# Shaping a minibinder against Cob(I)yrinic acid a,c-diamide adenosyltransferase

The target, from Ignisphaera aggregans: MKIVHRGDNGYTDIIGARIPKDSYIIEFIGSVDELVSFLGIIRSTISENEALREIATKIKSIQLTLMKVAGIAAGDHRYSDLFSKYVEDVEKEIITFSKIVNVNHCFVVPGSSLESSLLHFARTLCRSVERRAVALLRNGLINRNIYVYLNRLSDLLYVYALYVDAIRGIDFERLD

The starting binder, 65 residues long: RLEILNRIASKYRDKFVEAGKDEEEIEELLEEYYEELLENGFSEDEAAEYVAALYYYHKVFLRRR

Modelled complex:
Amino acid sequence: MKIVHRGDNGYTDIIGARIPKDSYIIEFIGSVDELVSFLGIIRSTISENEALREIATKIKSIQLTLMKVAGIAAGDHRYSDLFSKYVEDVEKEIITFSKIVNVNHCFVVPGSSLESSLLHFARTLCRSVERRAVALLRNGLINRNIYVYLNRLSDLLYVYALYVDAIRGIDFERLD
Amino acid sequence: RLEILNRIASKYRDKFVEAGKDEEEIEELLEEYYEELLENGFSEDEAAEYVAALYYYHKVFLRRR
């Protein structure tokens, strides 16, 4: 068996074969890493604000769930069966927080606060993860519930963005 | 097939965690994982990609720096 070496020219050699870093699996795991890391920035930013402490706790739980998604993409499917419950949990969270913020009649422009702006950006990173997830779903590396979870998570982050302003009396910025 | 991958990948994930930053042990584990995938019916291309993916996951999420 040949010794595995990492390449110096923008891709990694494994066991005598070269695998470009643009592997769809590696691209997906990298996009999950970006989202998890950015959620860490959000959590650090809001962690000392008493009014936002609940959201910070929920964001940490989301980060841990996303680390399971990355592991599943890498072949470790021990947690795949939990995602039907995780989808249910996210859907309940969306309903709960949507009732508080009442978003049905406005076009929202990000920028009303630092915290809501960061959550809007996290939403876009989540949609990037979801786009990359399609290849994994089609090739059977993640199940449908994992894909649905990622889809619902972007909706949850949107609702969290509105919620963190609403509880602080900050109005949404709208197109007039 | 997914069940076979899950069993083997889970095993080597745990071994990578135990090896931590020991690059020589990691290289040995990468070769062992690759060979075990081949023995269980995965093609050379599949095995190489799965090995690379698990190693990348370990570096990014599991190994502390």

The site combined a largely hydrophobic helical surface with a polar loop. Binder helix 3 lay across the target's Ile25, Ile26, Ile29, Met67, Ala70 and Ala74, helix 1 followed the target loop from Gly75 to Arg78, and helix 2 sat near the target's N-terminal region. All structures and binding changes here are computed predictions, not experimental observations.

## Helix 3 and the loop beside helix 1

With Tyr50→Asn/Leu54→Tyr/Tyr57→Phe, the binder was predicted to bind far less readily. Its Tyr50 had rested against the target's Ile25 and Leu141, Leu54 had grazed Ala74, and Tyr57 had hydrogen-bonded to the Met67 backbone. The mutant could not be placed reliably, so its contacts were unknown and no single swap could be blamed. The starting design remained the incumbent, the best so far and the basis for the next mutant.

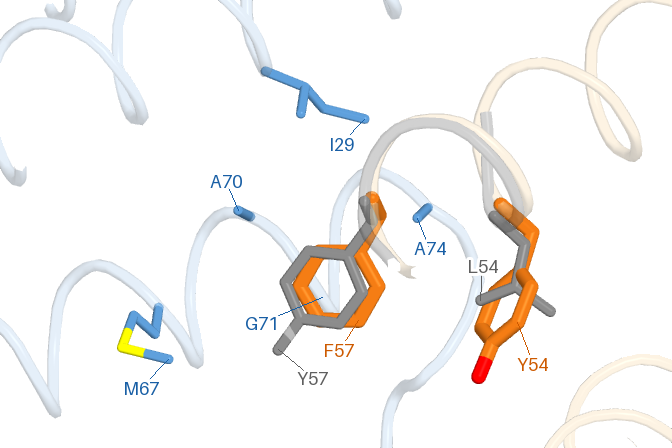
Tyr57→Phe and Leu54→Tyr, with old side chains gray, new ones orange, and target Ile29, Met67, Ala70, Gly71 and Ala74 blue. Only one of the repeated predictions is pictured each time, with dashes for its possible hydrogen bonds; the text counts only contacts that most of the models share.

Modelled binding improved after Asn6→Ser, and this mutant became the incumbent. Serine kept asparagine's contact with the target's His77, including the backbone hydrogen bond, while binder Ser10 went from hydrogen-bonding with target Asp76 to packing against it. The shorter side chain may have let helix 1 settle more comfortably along the loop.

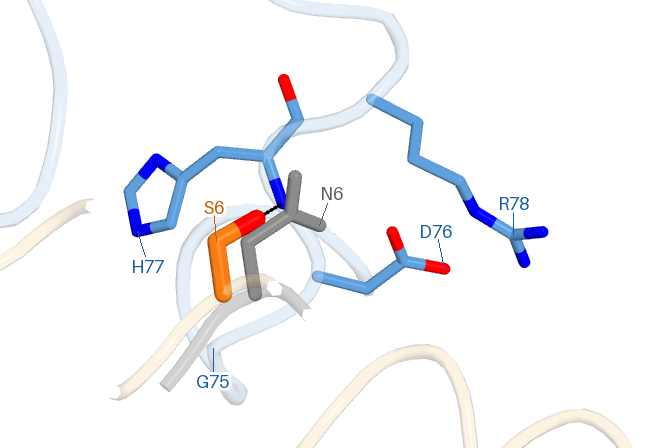
Asn6→Ser beside target Gly75, Asp76, His77 and Arg78.

With Leu54→Phe/Tyr56→Val/Lys59→Asp, the predicted hold loosened sharply. Val56 still met the target's Ile26 but lacked tyrosine's reach to Ile29 and Gly30, and binder Asp14 lost its salt bridge to target Arg78. Position 54 stayed marginal and 59 had no lasting contact. The lost coverage plausibly contributed, though the swaps could not be separated.

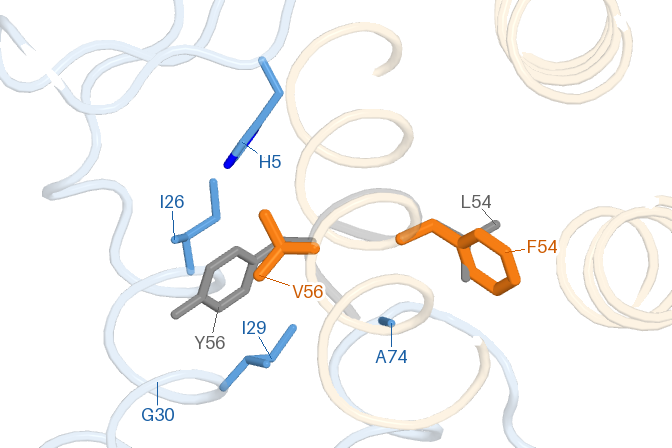
Tyr56→Val and Leu54→Phe with target Ile26, Ile29, Gly30 and Ala74.

The computed verdict on Ala53→Ile was detrimental. Alanine had touched the target's Ile25, and isoleucine added Ile26 and Ala74. However, binder Glu49 and Tyr50 both came off Ile25, and Glu49 lost its hydrogen bond to target Ser23. Extra bulk in the middle of helix 3 seemed to wedge its neighbours away.

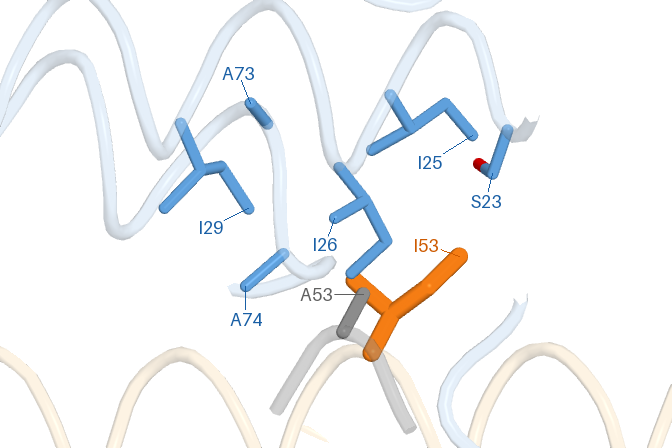
Ala53→Ile among target Ser23, Ile25, Ile26 and Ala74.

The prediction for Tyr50→Trp/Tyr56→Gln/Tyr57→Phe was a gain, and all three swaps entered the incumbent. Trp50 kept the target's Ile25 and also reached Ala74, Gly75 and Leu141. Phe57 gave up the hydrogen bond to target Met67 but stayed on Ala70, Gly71 and Ala74, while Gln56 retained only Ile29. The broad indole may have outweighed those losses, but it was never tested alone.

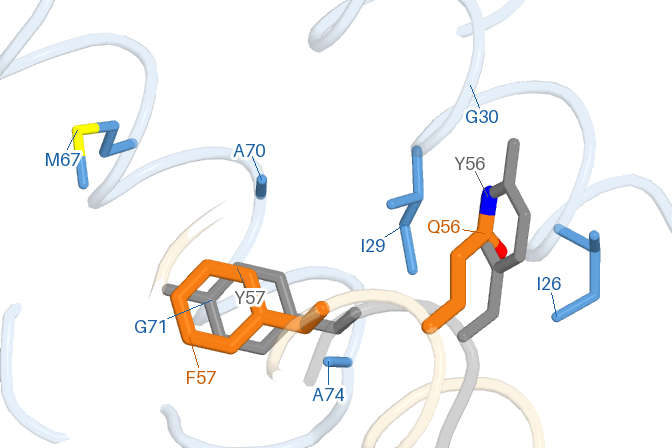
Tyr57→Phe and Tyr56→Gln with target Ile26, Ile29, Met67, Ala70, Gly71 and Ala74.

## The polar positions of helix 3

The Glu49→Trp mutant showed greatly reduced binding in the model. Glutamate's hydrogen bond to the target's Ser23 gave way to packing against Tyr24 and Ile25. Hydrophobic contact was apparently a poor substitute for a polar partner at that serine.

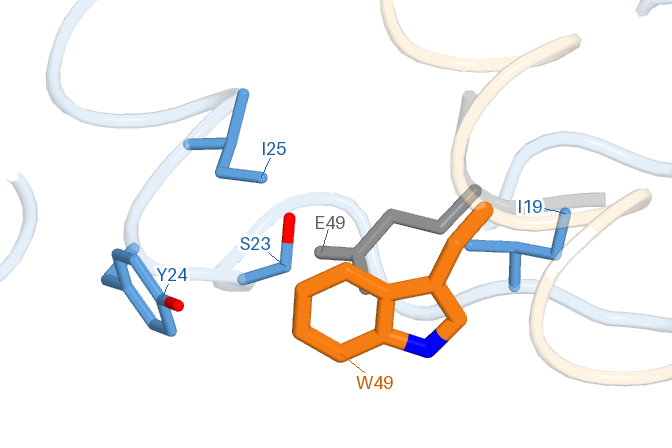
Glu49→Trp near target Ile19, Ser23, Tyr24 and Ile25.

Carrying Glu49→Asp/Arg65→Leu, the binder was expected to bind less readily. Aspartate kept the charge but, a methylene shorter, missed the target's Ser23 and only brushed Pro20. Binder residue 65 had no stable contact in either form, which suggested that reach at position 49 was the problem.

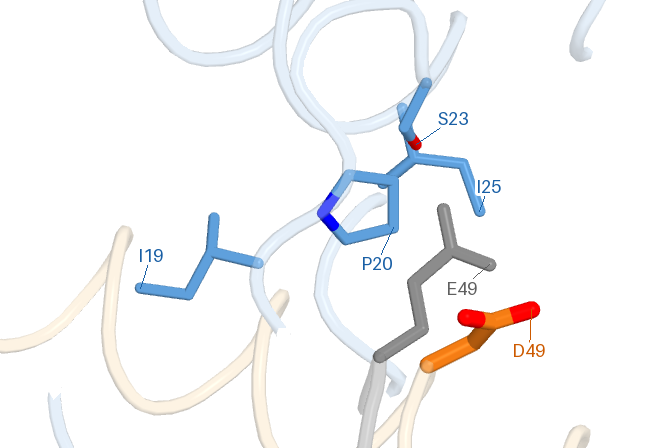
Glu49→Asp near target Ile19, Pro20, Ser23 and Ile25.

Predicted binding after Lys59→Glu remained comparable. Neither side chain engaged the target consistently, which probably explained why reversing the charge mattered so little. The incumbent kept its lysine.

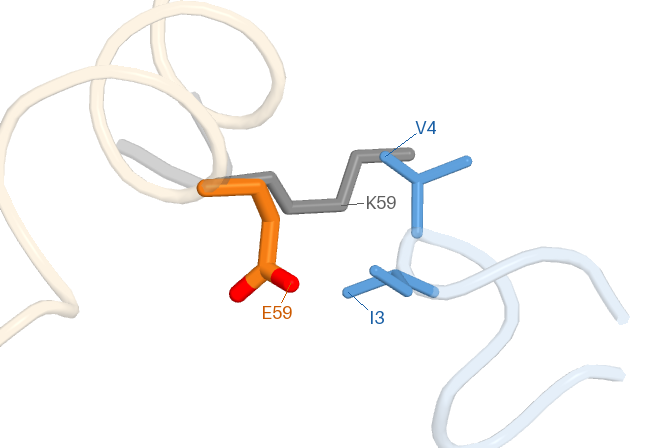
Lys59→Glu with target Ile3 and Val4.

## Helix 2 and its neighbours on helix 3

With Glu27→Tyr/Glu44→Pro/Leu54→Val, the modelled grip weakened greatly. Glu27 had lain against the target's Tyr11, whereas the new tyrosine only skimmed Ile3 and Val4. Pro44 forfeited a salt bridge to target Arg18, and Val54 remained at the fringe of Ala74. Either lost contact could have mattered, as could a change in helix 3 itself.

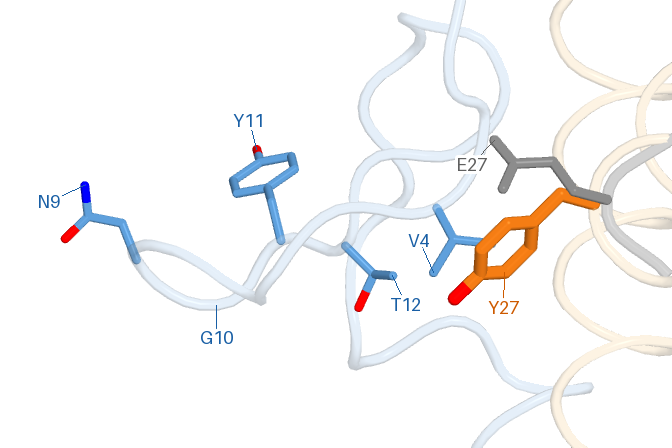
Glu27→Tyr beside target Val4, Asn9, Gly10, Tyr11 and Thr12.

Leu30→Gln/Gln56→Arg was computed to be inconsequential and was not kept. Gln30 lost leucine's contact with the target's Tyr11, and Arg56 traded packing on Ile29 for glancing approaches to Ile26, Ile29 and Gly30. Neither original contact appeared essential.

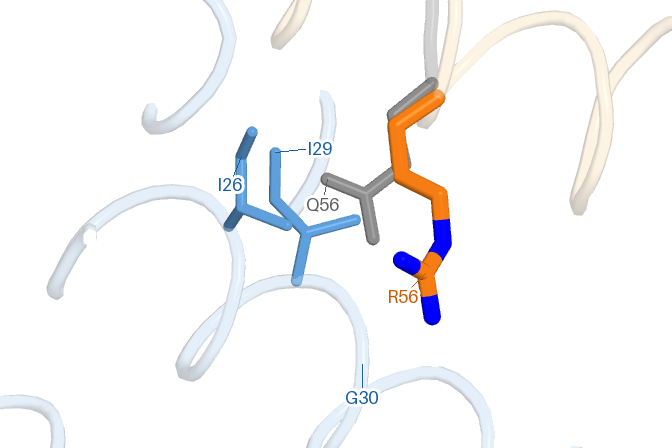
Gln56→Arg with target Ile26, Ile29 and Gly30.

The call for Glu24→Asp/Glu35→Asp/Ala53→Asp was a large predicted loss. The helix 2 positions had no persistent target contact before or after, while residue 53 shifted from the target's Ala74 to Ile25. The likeliest cost was stripping water from a carboxylate to press it against a hydrophobic surface, although aspartate also favors helices less than glutamate does.

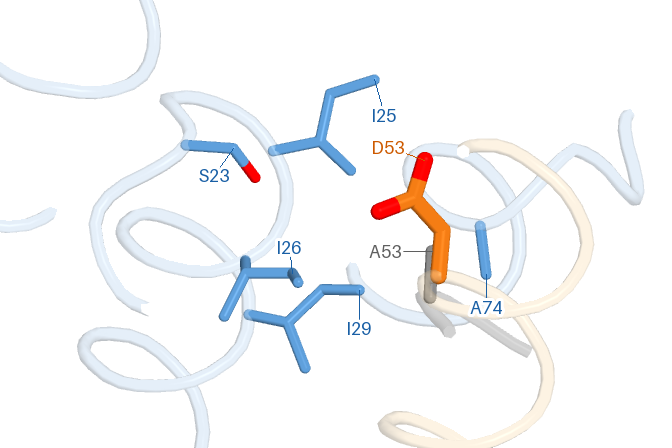
Ala53→Asp among target Ser23, Ile25, Ile26, Ile29 and Ala74.

The Glu31→Arg mutant showed essentially unchanged binding in the prediction. Glutamate had scarcely reached the target's Lys2, and arginine lay against Tyr11. That new contact, perhaps too peripheral to count, did not unseat the incumbent.

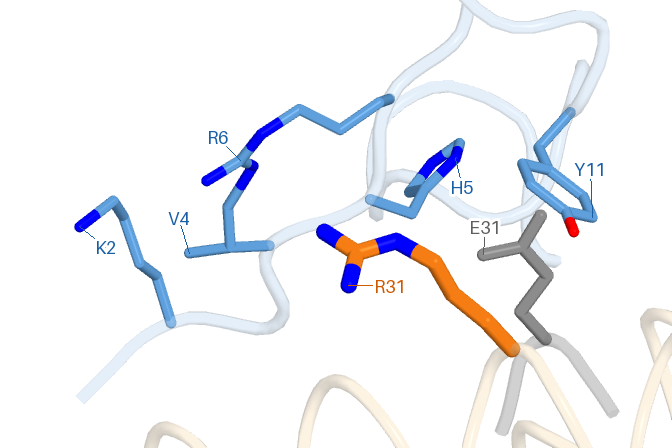
Glu31→Arg with target Lys2, Val4, His5, Arg6 and Tyr11.

## Helix 1 along the target loop

With Arg13→Asn/Glu35→Met/Leu54→Gln, the modelled binder engaged less readily. Arg13's packing and salt bridge with the target's Asp76 became a neutral hydrogen bond. Met35 picked up target Tyr11, and Gln54 stayed marginal at Ala74. The salt bridge may have been worth more than relief from the like charge of target Arg78, though the other swaps clouded that reading.

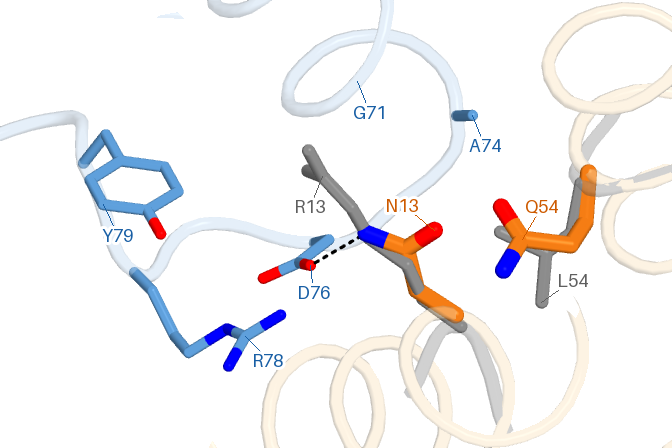
Arg13→Asn and Leu54→Gln with target Ala74, Asp76, Arg78 and Tyr79.

Computed binding deteriorated after Leu5→Gln. Both side chains sat against the target's Gly75, and binder Ser10 reverted from packing to hydrogen-bonding with target Asp76. The contacts alone did not explain the loss, but a nonpolar side chain may cover the glycine better.

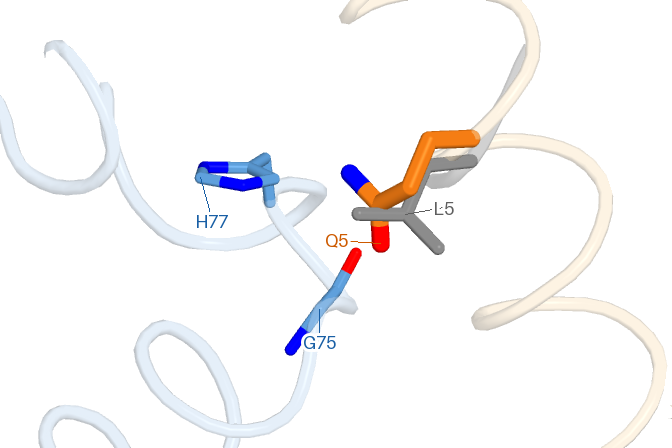
Leu5→Gln beside target Gly75 and His77.

With Ala9→Val/Ser10→Gln/Val60→Tyr, the predicted hold slackened. Val9 reached the target's Asp76 as well as Gly75, while Gln10 stayed on Asp76 and Arg78, and Tyr60 on Asp33. Binder Leu2 and Arg13, however, lost their packing against target His77 and Asp76 respectively. Larger side chains may have nudged helix 1 out of position.

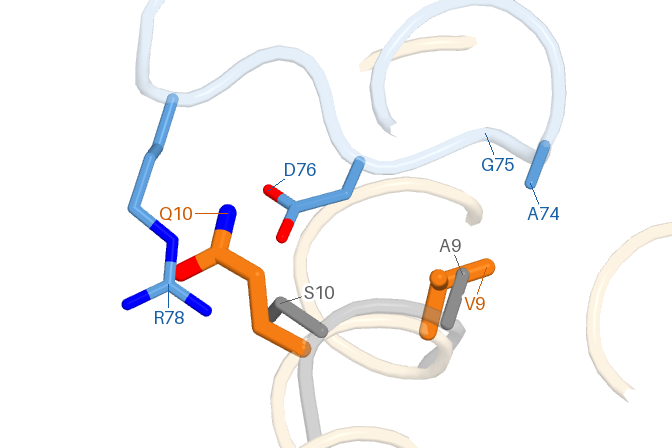
Ala9→Val and Ser10→Gln with target Ala74, Gly75, Asp76 and Arg78.

## The helical face and its margins

The computed verdict on Ala53→Lys/Leu54→Lys was severely detrimental. Ala53 had nestled against the target's Ala74, with Leu54 just in reach of it. No trustworthy placement emerged for the mutant, but long, charged side chains would be expected to suit this close, nonpolar surface badly.

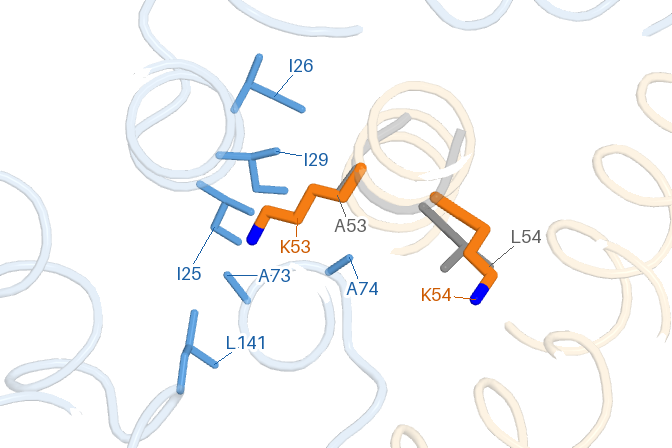
Ala53→Lys/Leu54→Lys laid onto the incumbent's pose, with target Ile25, Ile26, Ile29, Ala74 and Leu141.

The prediction for Glu28→Arg was no real change. This helix 2 position had no settled partner on the target with either charge. Binder Tyr55 gained contact with target Tyr11 to no evident benefit, and the incumbent stood.

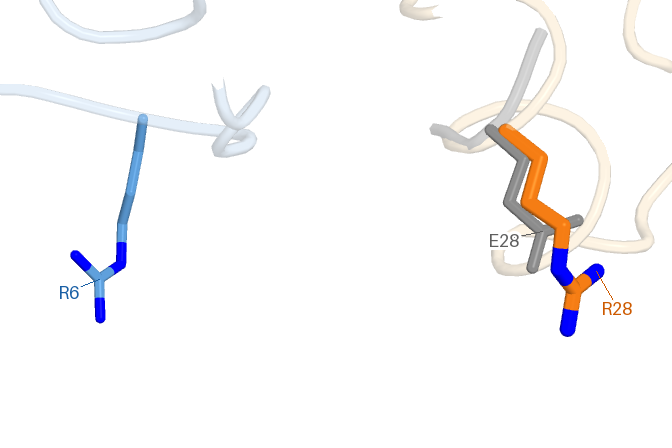
Glu28→Arg with target Arg6.

The Lys59→Glu/Val60→Leu mutant showed improved predicted binding and became the incumbent. Glu59 made no lasting contact, and Leu60 leaned on the target's Asp33 as valine had. Because Lys59→Glu alone had been neutral, the gain pointed to Leu60, by itself or together with Glu59. The unchanged partners offered no explanation, though leucine's longer reach and greater preference for helices were plausible reasons.

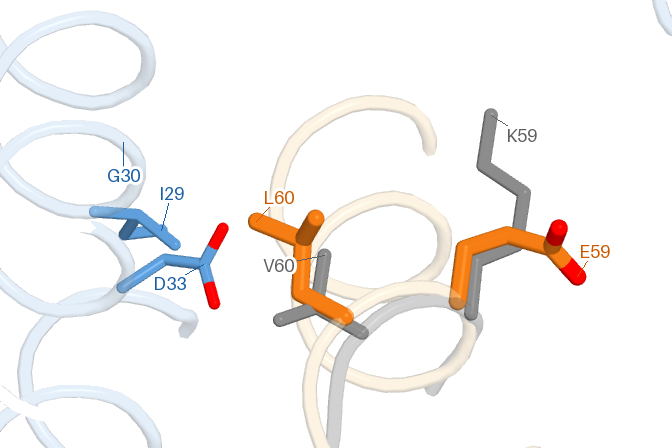
Val60→Leu and Lys59→Glu with target Ile29, Gly30 and Asp33.

## The whole interface

That mutant was the best overall and was predicted to bind far better than the start. It carried Asn6→Ser/Tyr50→Trp/Tyr56→Gln/Tyr57→Phe/Lys59→Glu/Val60→Leu.

Its sequence: RLEILSRIASKYRDKFVEAGKDEEEIEELLEEYYEELLENGFSEDEAAEWVAALYQFHELFLRRR

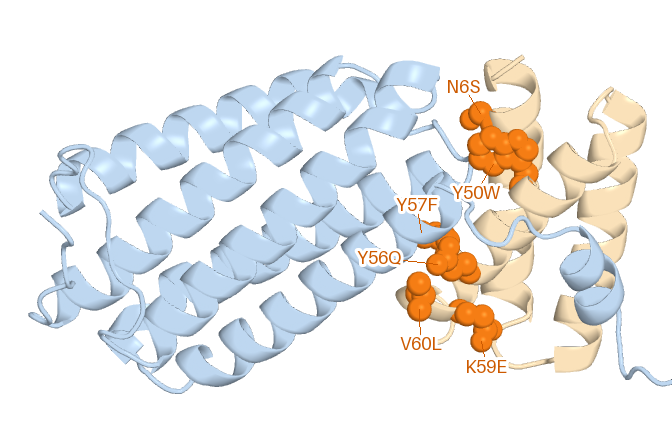
The final complex, with the target pale blue, the binder pale orange and side chains that differ from the start as orange spheres.

The predictions favored a hydrophobic face on binder helix 3: Trp50 spanning the target's Ile25, Ala74, Gly75 and Leu141, Phe57 over Ala70 and Gly71, and Leu60 against Asp33. Binder Phe61, never varied, covered target Val32, Val36 and Met67. Position 53 did best as a small alanine, and 49 as a glutamate long enough to reach target Ser23. Binder Glu44 and Asp45 paired with target Arg18, though neither was tested alone.

Along the target loop, the preferred binder had a nonpolar Leu5, a short hydrogen-bonding Ser6, small residues at 9 and 10, and Arg13 and Asp14 opposite target Asp76 and Arg78. Charge reversals at binder positions 28, 31 and 59 did little on their own. The predictions argued against bulk or charge at 53, a shorter or aromatic side chain at 49, and glutamine at 5. They also suggested keeping Leu54: it hardly met the target, yet every mutant that replaced it fared worse, although always in company with other swaps.